# Fitting an antibody to a PadR regulator, mutation by mutation

A tryptophan sits on a strand of this target, offering a broad aromatic face close to a pair of arginines. The protein is a transcription regulator PadR N-terminal domain-containing protein from unclassified Chloroflexota, and the sequence may cover just one domain.

Target: MEPFVMVLLAGGATHGYAIVGELAQLGITNGAVDVGQVYRTLRDLEEAGLVRSSWTTGTGPARRDYELTDGGHAALDEWGAVMKERARLVAEFEARYLEVVAVRRRQAT

Starting antibody Fv: VH: EVQLVESGGGLVQPGGSLRLSCAASGFTLSDYEMHWVRQAPGKGLEWVASIILRRGLTSYADSVKGRFTISADTSKNTAYLQMNSLRAEDTAVYYCARDLQEVTEDTGGMGDFLYWGQGTLVTVSS VL: DIQMTQSPSSLSASVGDRVTITCRASQSIGSNLAWYQQKPGKAPKLLIYSGSNLQSGVPSRFSGSRSGTDFTLTISSLQPEDFATYYCQQPFKGLTFGQGTKVEIK

The two are predicted to dock like this:
């Protein structure tokens, strides 16, 4: 949850309901997005100094806007490295699984 | 049972003032973001103003900024819309509405209007 | 500002018809869209929020869907009480309504 919330904030998402909508569209949870968990994550990030928030009263109802701090961007970069390694491992698993499937098909024929 | 009852509409001359009231029952006003939405005769809906009472936050459509003031009185469980410098284009039925989502320390409303009053007509005419 | 364009502006239909109404956002709003029903002389009634979530007490013949910035309200089998004007509304950035779609008896 946390790295996706941070990357969405870096990409221009600004309030919790927008983040909920973007997470649902990405489909990264295999179920409904838990709104309470998103707000708890935002609170935890703010308490850690990785996010700051302010209320805005622009051309619509007031919204609590969030943005990454400098520390938040640095932490997101660390998550970027972690996610790159996770993507490599997922690709490795897929390659080995496809090899297993190919062997099974040859044995069946 | 949640209910919203608007009052204070009427006929007023251009440049005049009116104060609309939205009496709420069945919920605590400060727990929800409250909105005013208007509808000119035969026309569509237009958001006017919103308030998060617990945080003292108000917001307004550009068409009414500087002329209208949204407020609330927790002791009366009532929201208000003070309308000054009224213009002919302010002629409308004015609805108060309660947001779907309860306000928390972390959130305002969702901007989805679950409960509406019956509306009160404001006519601005010479 | 985000503009919401509804189509059609009006339609005529018979009881039992499948009716679709489209609302297009001028920019991406994710799934942040609500649908309202309004009958003459009455306040609007929330039907659908967050694109596809049916509000409690709303009949299951109503549904909402999204494709990109195009949102659709569908009434699967039109009933006599469904003749009304329908509005979409986005609360994502600012707050704007579509101009409305009037559904009339044929």
């Amino acid at each position: 949850m946390e790295p996706f919330v941070m990357v969405l904030l870096a990409g221009g998402a600004t309030h919790g309901y927008a983040i909920v909508g973007e997470l649902a569209q990405l489909g990264i949870t295999n179920g409904a997005v838990d709104v309470g968990q998103v707000y708890r994550t935002l609170r935890d990030l703010e308490e850690a100094g990785l996010v700051r928030s302010s209320w805005t009263t622009g051309t619509g109802p007031a919204r609590r806007d969030y943005e990454l701090t400098d520390g938040g961007h640095a932490a997101l970069d660390e998550w970027g490295a972690v996610m790159k390694e996770r993507a490599r491992l997922v690709a490795e698993f897929e390659a080995r699984y496809l090899e297993v499937v190919a062997v099974r098909r040859r044995q069946a024929t | 049972e949640v209910q919203l009852v608007e009052s204070g509409g009427g006929l007023v001359q251009p440049g005049g003032s009116l104060r609309l009231s939205c009496a709420a029952s069945g919920f605590t006003l400060s727990d929800y973001e409250m909105h005013w939405v208007r509808q000119a005769p035969g026309k569509g809906l237009e958001w006017v103003a919103s308030i998060i009472l617990r945080r003292g936050l108000t917001s307004y459509a550009d068409s009414v900024k500087g002329r209208f003031t949204i407020s609330a009185d927790t002791s009366k469980n009532t929201a208000y819309l003070q309308m000054n410098s009224l213009r002919a284009e302010d002629t409308a039925v004015y609805y108060c509405a309660r947001d779907l989502q309860e306000v928390t320390e972390d959130t305002g409303g969702m901007g989805d209007f679950l409960y509406w009053g019956q509306g009160t007509l404001v006519t601005v005419s010479s | 500002d985000i503009q919401m364009t509804q189509s059609p502006s009006s339609l005529s239909a018979s009881v039992g018809d499948r009716v679709t109404i489209t609302c297009r956002a001028s920019q991406s709003i994710g799934s942040n869209l609500a649908w309202y029903q309004q009958k003459p002389g009455k306040a609007p009634k929330l039907l659908i929020y967050s694109g596809s979530n049916l509000q409690s007490g709303v009949p299951s013949r109503f549904s909402g869907s999204r494709s990109g910035t195009d949102f659709t309200l569908t009434i699967s089998s039109l009933q006599p009480e469904d003749f009304a004007t329908y509005y979409c509304q986005q609360p994502f950035k600012g707050l704007t309504f579509g101009q409305g779609t009037k559904v009339e008896i044929k």

All structures and binding effects here were computed, not measured. Antibody residues are marked HC (heavy chain) or LC (light chain) and numbered sequentially along each chain, while unmarked residues are the target's. A script chose the mutations, and each mutant was compared with the parent, the best design so far.

## HC histidine 35 to aspartate, HC glycine 109 to arginine

HC His35, in CDR-H1, rested on Pro61, while HC Gly109, in CDR-H3, grazed Arg63. The pair was predicted to destabilize the complex and was dropped. No reliable pose emerged, so contacts could not explain why.

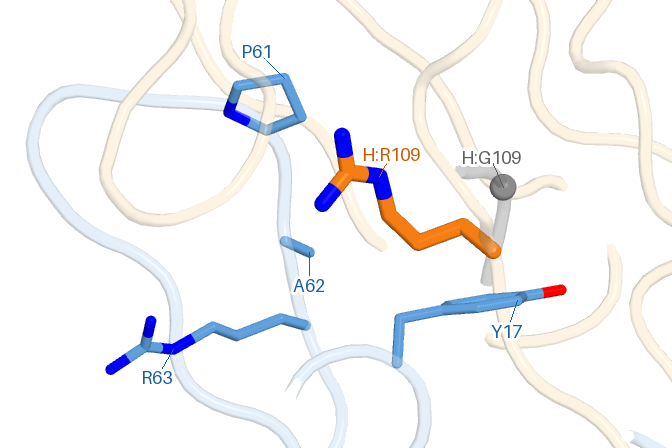
HC glycine 109 to arginine near Pro61 and Arg63, with the old side chain gray, the new one orange and target residues blue. Each close-up shows one of several predicted models, with close polar atoms joined by dashes; some don't hold up in repeat predictions, and the text doesn't count them.

## HC glycine 109 to proline, LC glycine 30 to tryptophan

HC Gly109 skimmed Arg63, and LC Gly30, in CDR-L1, had no lasting contact. This mutant was predicted to stabilize the complex and became the parent. HC Pro109 met Trp55, while LC Trp30 covered Gly11, Gly12, Ala13 and Glu22 and hydrogen-bonded to the Gly12 backbone. Such small residues leave room for a flat ring, and proline may have stiffened CDR-H3.

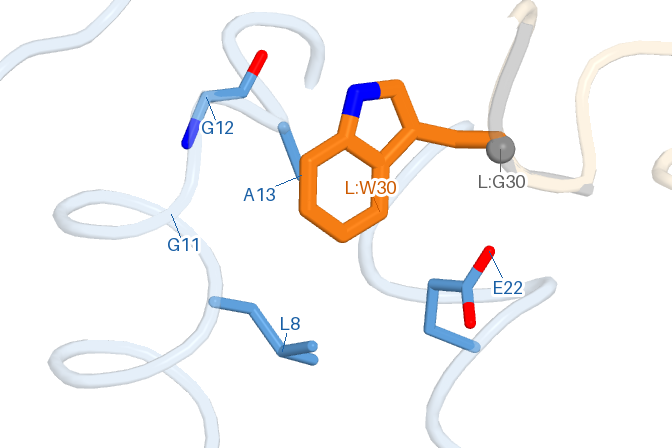
LC glycine 30 to tryptophan beside Gly11, Gly12, Ala13 and Glu22, with the old binder overlaid on the new pose.

## HC serine 59 to glycine, HC glycine 108 to aspartate, LC proline 91 to glutamate

HC Ser59, in CDR-H2, touched Pro61 and hydrogen-bonded to the Gly60 backbone. HC Gly108 brushed Tyr39, Trp55 and Arg64, and the backbone of LC Pro91, in CDR-L3, bonded to Arg63. Together the mutations were predicted to stabilize the complex, and all were kept.

HC Asp108 lay against Tyr39 and formed a salt bridge with Arg64, plausibly outweighing the lost bonds. HC Gly59 and LC Glu91 made only glancing contact, although later models of the parent paired the glutamate with Arg63.

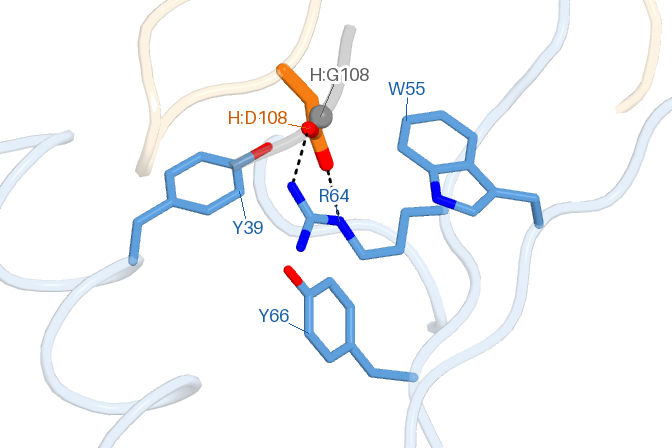
HC glycine 108 to aspartate among Tyr39, Trp55 and Arg64.

## HC threonine 107 to isoleucine, LC asparagine 32 to valine

HC Thr107 lightly touched Tyr17, Val35 and Tyr39, and LC Asn32 leaned on Ala18. The predicted effect was to stabilize the complex, making this the next parent. HC Ile107 settled onto helical Val35, Gly36 and Tyr39, while LC Val32 stayed on Ala18. Nonpolar side chains probably suited these largely nonpolar patches.

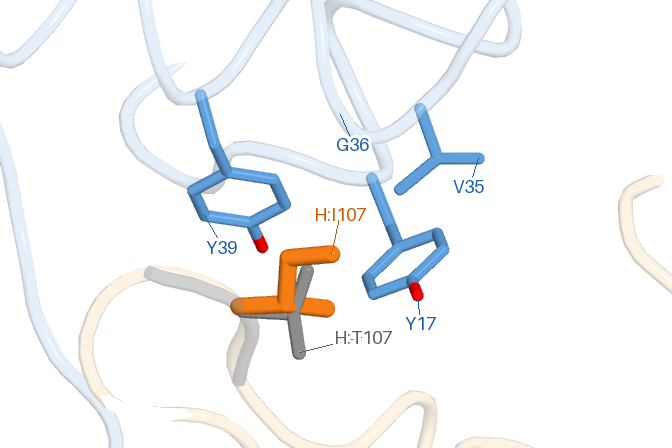
HC threonine 107 to isoleucine beside Val35, Gly36 and Tyr39.

## HC isoleucine 52 to valine, LC glycine 94 to glutamine

HC Ile52 pressed on Trp55, and LC Gly94 skirted the Thr59–Pro61 loop. Predicted to destabilize the complex, this mutant was set aside. LC Gln94 hydrogen-bonded to Thr59, but HC Val52 seemed too short to reach Trp55. The salt bridge from LC Glu91 to Arg63 also disappeared.

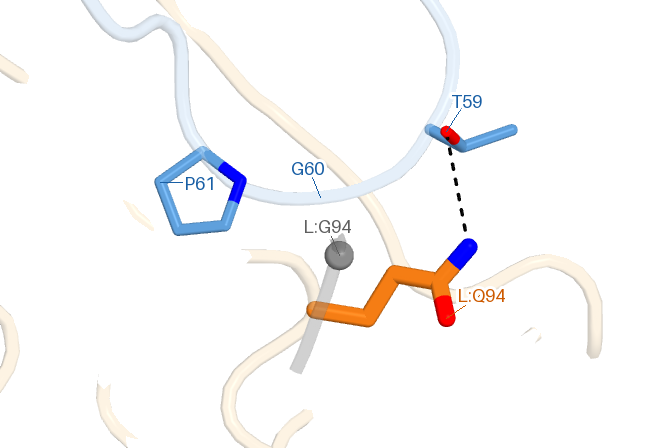
LC glycine 94 to glutamine near Thr59, Gly60 and Pro61.

## HC isoleucine 52 to proline, HC glutamine 101 to asparagine, HC glutamate 105 to isoleucine

HC Ile52 lay on Trp55, HC Gln101 grazed Val35, and HC Glu105 brushed Arg43 and Arg64. The combination was predicted to destabilize the complex, so the parent stayed. HC Asn101 bonded to Tyr17, and HC Ile105 found no steady partner. HC Pro52 and nearby HC Arg55 both came off Trp55, again suggesting that covering this ring mattered.

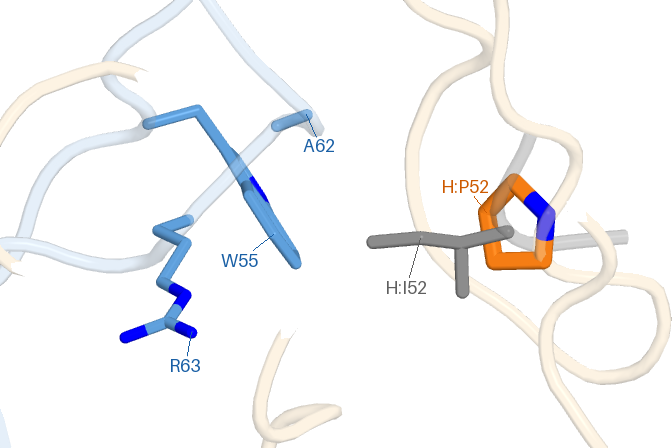
HC isoleucine 52 to proline near Trp55, Ala62 and Arg63.

## HC glutamine 101 to phenylalanine, LC valine 32 to tyrosine

HC Gln101 only skimmed Val35, whereas LC Val32 sat on Ala18. These mutations were predicted to destabilize the complex strongly and were discarded. Both rings reached Tyr17, and LC Tyr32 also met His15 and Ala18. Meanwhile LC Glu91 lost Arg63 and LC Phe92 lost Ala18, so the added bulk may have displaced CDR-L3.

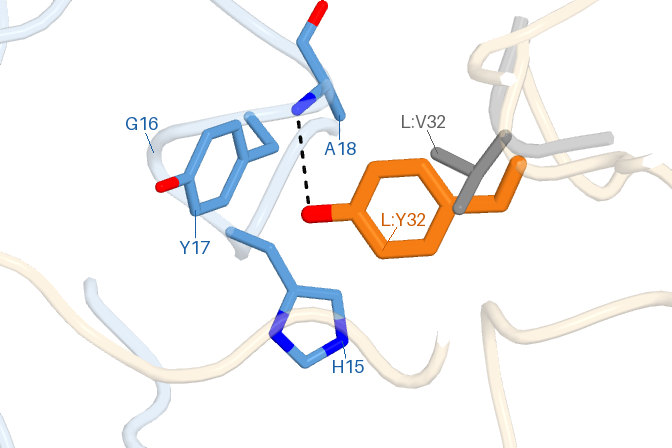
LC valine 32 to tyrosine beside His15, Tyr17 and Ala18.

## HC histidine 35 to leucine, HC proline 109 to valine, LC leucine 95 to glutamine

In this parent HC His35 grazed Arg63, HC Pro109 rested against it, and LC Leu95 touched Pro61. The mutant was predicted to destabilize the complex markedly and went no further. HC Leu35 and LC Gln95 both contacted Pro61, but HC Val109 hardly reached Arg63. Losing proline's rigidity, or placing a polar amide against Pro61, could have been responsible.

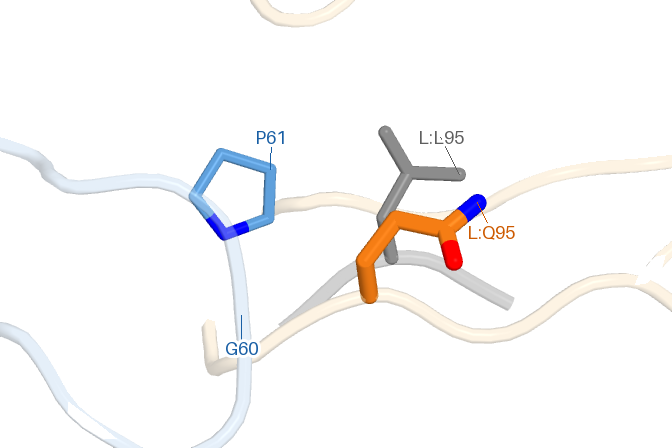
LC leucine 95 to glutamine next to Gly60 and Pro61.

## HC isoleucine 107 to threonine, HC methionine 110 to tyrosine, LC glutamate 91 to glycine

HC Ile107 covered Val35, Gly36 and Tyr39, HC Met110 touched Tyr17, and LC Glu91 paired with Arg63. Predicted stability was essentially unchanged, and the parent was retained. HC Thr107 held only Tyr39, HC Tyr110 stayed on Tyr17, and LC Gly91 gave up the salt bridge. Either the lost contacts mattered little or the tyrosine compensated.

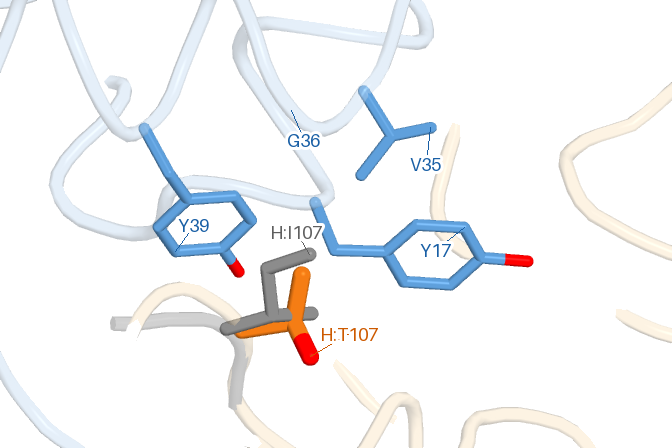
HC isoleucine 107 to threonine near Val35, Gly36 and Tyr39.

## HC threonine 58 to serine, LC phenylalanine 92 to methionine

HC Thr58 brushed Ala62, while LC Phe92 lay on His15 and Ala18, its backbone bonded to His15. The pair was predicted to leave the complex about as stable and was not adopted. HC Ser58 remained peripheral. LC Met92 kept only the packing on His15, which may have been enough.

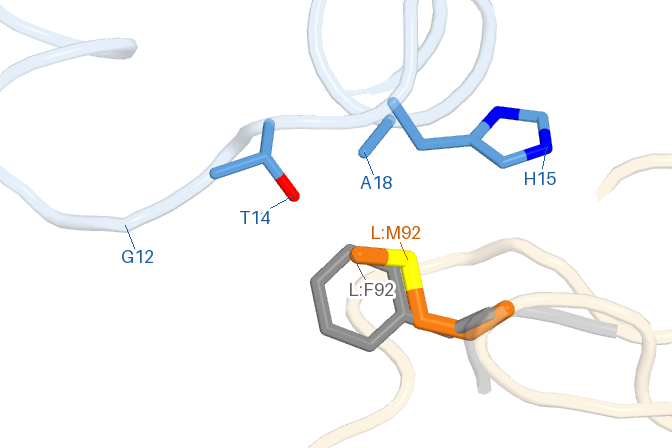
LC phenylalanine 92 to methionine beside His15 and Ala18.

## HC aspartate 106 to arginine, HC proline 109 to phenylalanine

HC Asp106 formed a salt bridge with Arg43, and HC Pro109 leaned on Arg63. Replacing them was predicted to destabilize the complex severely, so the parent stood. HC Arg106 moved to Tyr39, HC Phe109 met Pro61, and HC Glu33 lost its salt bridge with Arg63. Charge repulsion from Arg43 and the bulky ring were both plausible causes.

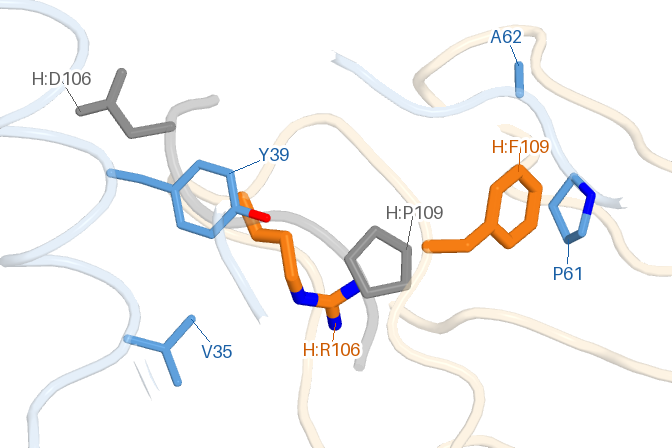
HC aspartate 106 to arginine and HC proline 109 to phenylalanine near Tyr39 and Pro61, with the old binder overlaid on the new pose.

## HC serine 50 to arginine, HC leucine 57 to isoleucine, HC aspartate 108 to glycine

HC Ser50 touched Pro61, HC Leu57 spanned Trp55 and Ala62, and HC Asp108 engaged Tyr39 and Arg64. This set, predicted to destabilize the complex, was left behind. HC Arg50 bonded to the Gly58 and Gly60 backbones, but HC Ile57 lost Trp55. The salt bridges from HC Asp108 to Arg64 and HC Glu33 to Arg63 vanished too, probably outweighing the new bonds.

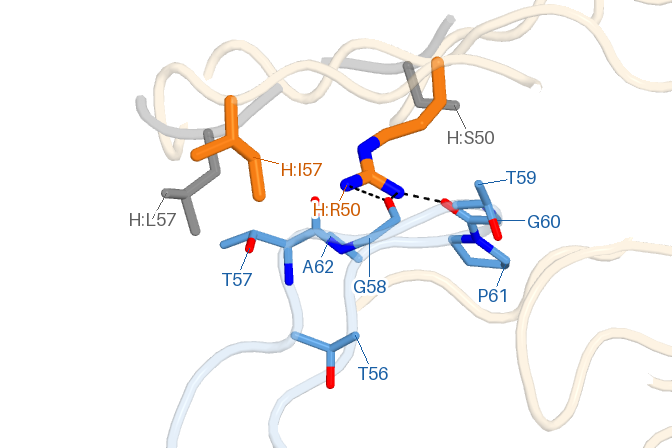
HC serine 50 to arginine and HC leucine 57 to isoleucine along Gly58 to Ala62.

## HC glycine 59 to asparagine, LC phenylalanine 92 to valine

HC Gly59 skimmed Gly60 and Pro61, and LC Phe92 contacted His15 and Ala18. The mutations were predicted to destabilize the complex, and neither was kept. HC Asn59 nestled against Gly60, Pro61 and Ala62, while LC Trp30 shifted toward Thr14, losing its Gly12 bond. Unlike methionine, LC Val92 scarcely reached His15, suggesting that length mattered there.

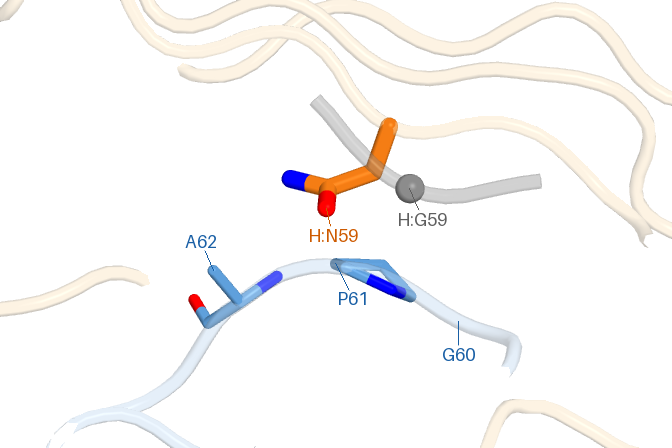
HC glycine 59 to asparagine beside Gly60, Pro61 and Ala62.

## HC isoleucine 107 to threonine, HC aspartate 108 to tyrosine, LC serine 31 to asparagine

HC Ile107 lay on Val35, Gly36 and Tyr39, HC Asp108 paired with Arg64, and LC Ser31 hydrogen-bonded to Glu22. The prediction was that this mutant would destabilize the complex, and the parent remained. HC Thr107 loosened its contacts, and LC Asn31 traded Glu22 for Gly21. HC Tyr108 touched Tyr39, Trp55 and Arg64 but offered the arginine only a hydrogen bond. Since mutants reverting HC 107 or losing the Glu22 bond had been neutral before, the missing charge was the likeliest cause.

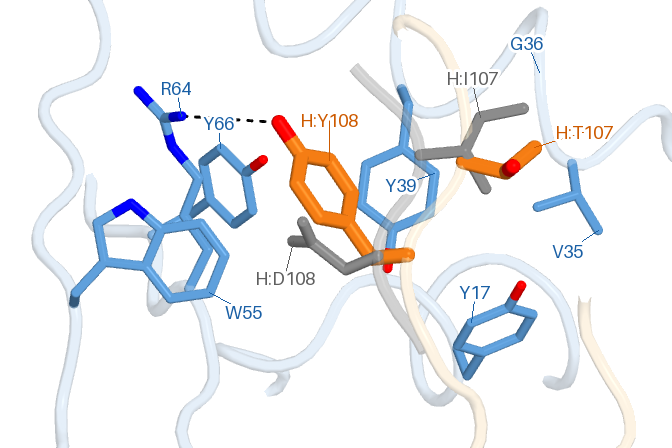
HC aspartate 108 to tyrosine and HC isoleucine 107 to threonine near Tyr39, Trp55 and Arg64.

## What this target wants

The best design came from the fourth mutant, carrying HC Gly59, Ile107, Asp108 and Pro109 with LC Trp30, Val32 and Glu91. Relative to the start, it was predicted to stabilize the complex greatly, with a confidently modelled interface.

Final design: VH: EVQLVESGGGLVQPGGSLRLSCAASGFTLSDYEMHWVRQAPGKGLEWVASIILRRGLTGYADSVKGRFTISADTSKNTAYLQMNSLRAEDTAVYYCARDLQEVTEDIDPMGDFLYWGQGTLVTVSS VL: DIQMTQSPSSLSASVGDRVTITCRASQSIWSVLAWYQQKPGKAPKLLIYSGSNLQSGVPSRFSGSRSGTDFTLTISSLQPEDFATYYCQQEFKGLTFGQGTKVEIK

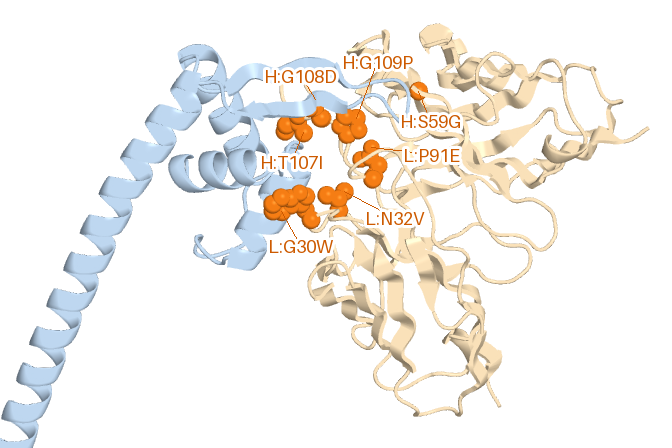
The final complex, with the target pale blue, the binder pale orange and side chains that differ from the start as orange spheres.

Because mutations came in groups, individual roles remained inferences. The predictions favored acids facing the target's arginines: HC Asp106 for Arg43, HC Glu33 for Arg63 and HC Asp108 for Arg64. They also favored aliphatic cover for Trp55 from HC Ile52 and Leu57, LC Leu95 against Pro61, and a compact proline at HC 109.

Elsewhere, the models preferred a flat ring at LC 30 over Gly11 to Ala13, a small nonpolar residue at LC 32, and enough length at LC 92 to reach His15. HC Ile107 and LC Glu91 fitted but appeared more negotiable. The predictions argued against a positive charge facing Arg43, bulky rings added together around Tyr17, and new contacts gained at the expense of Trp55 packing or the heavy chain's salt bridges.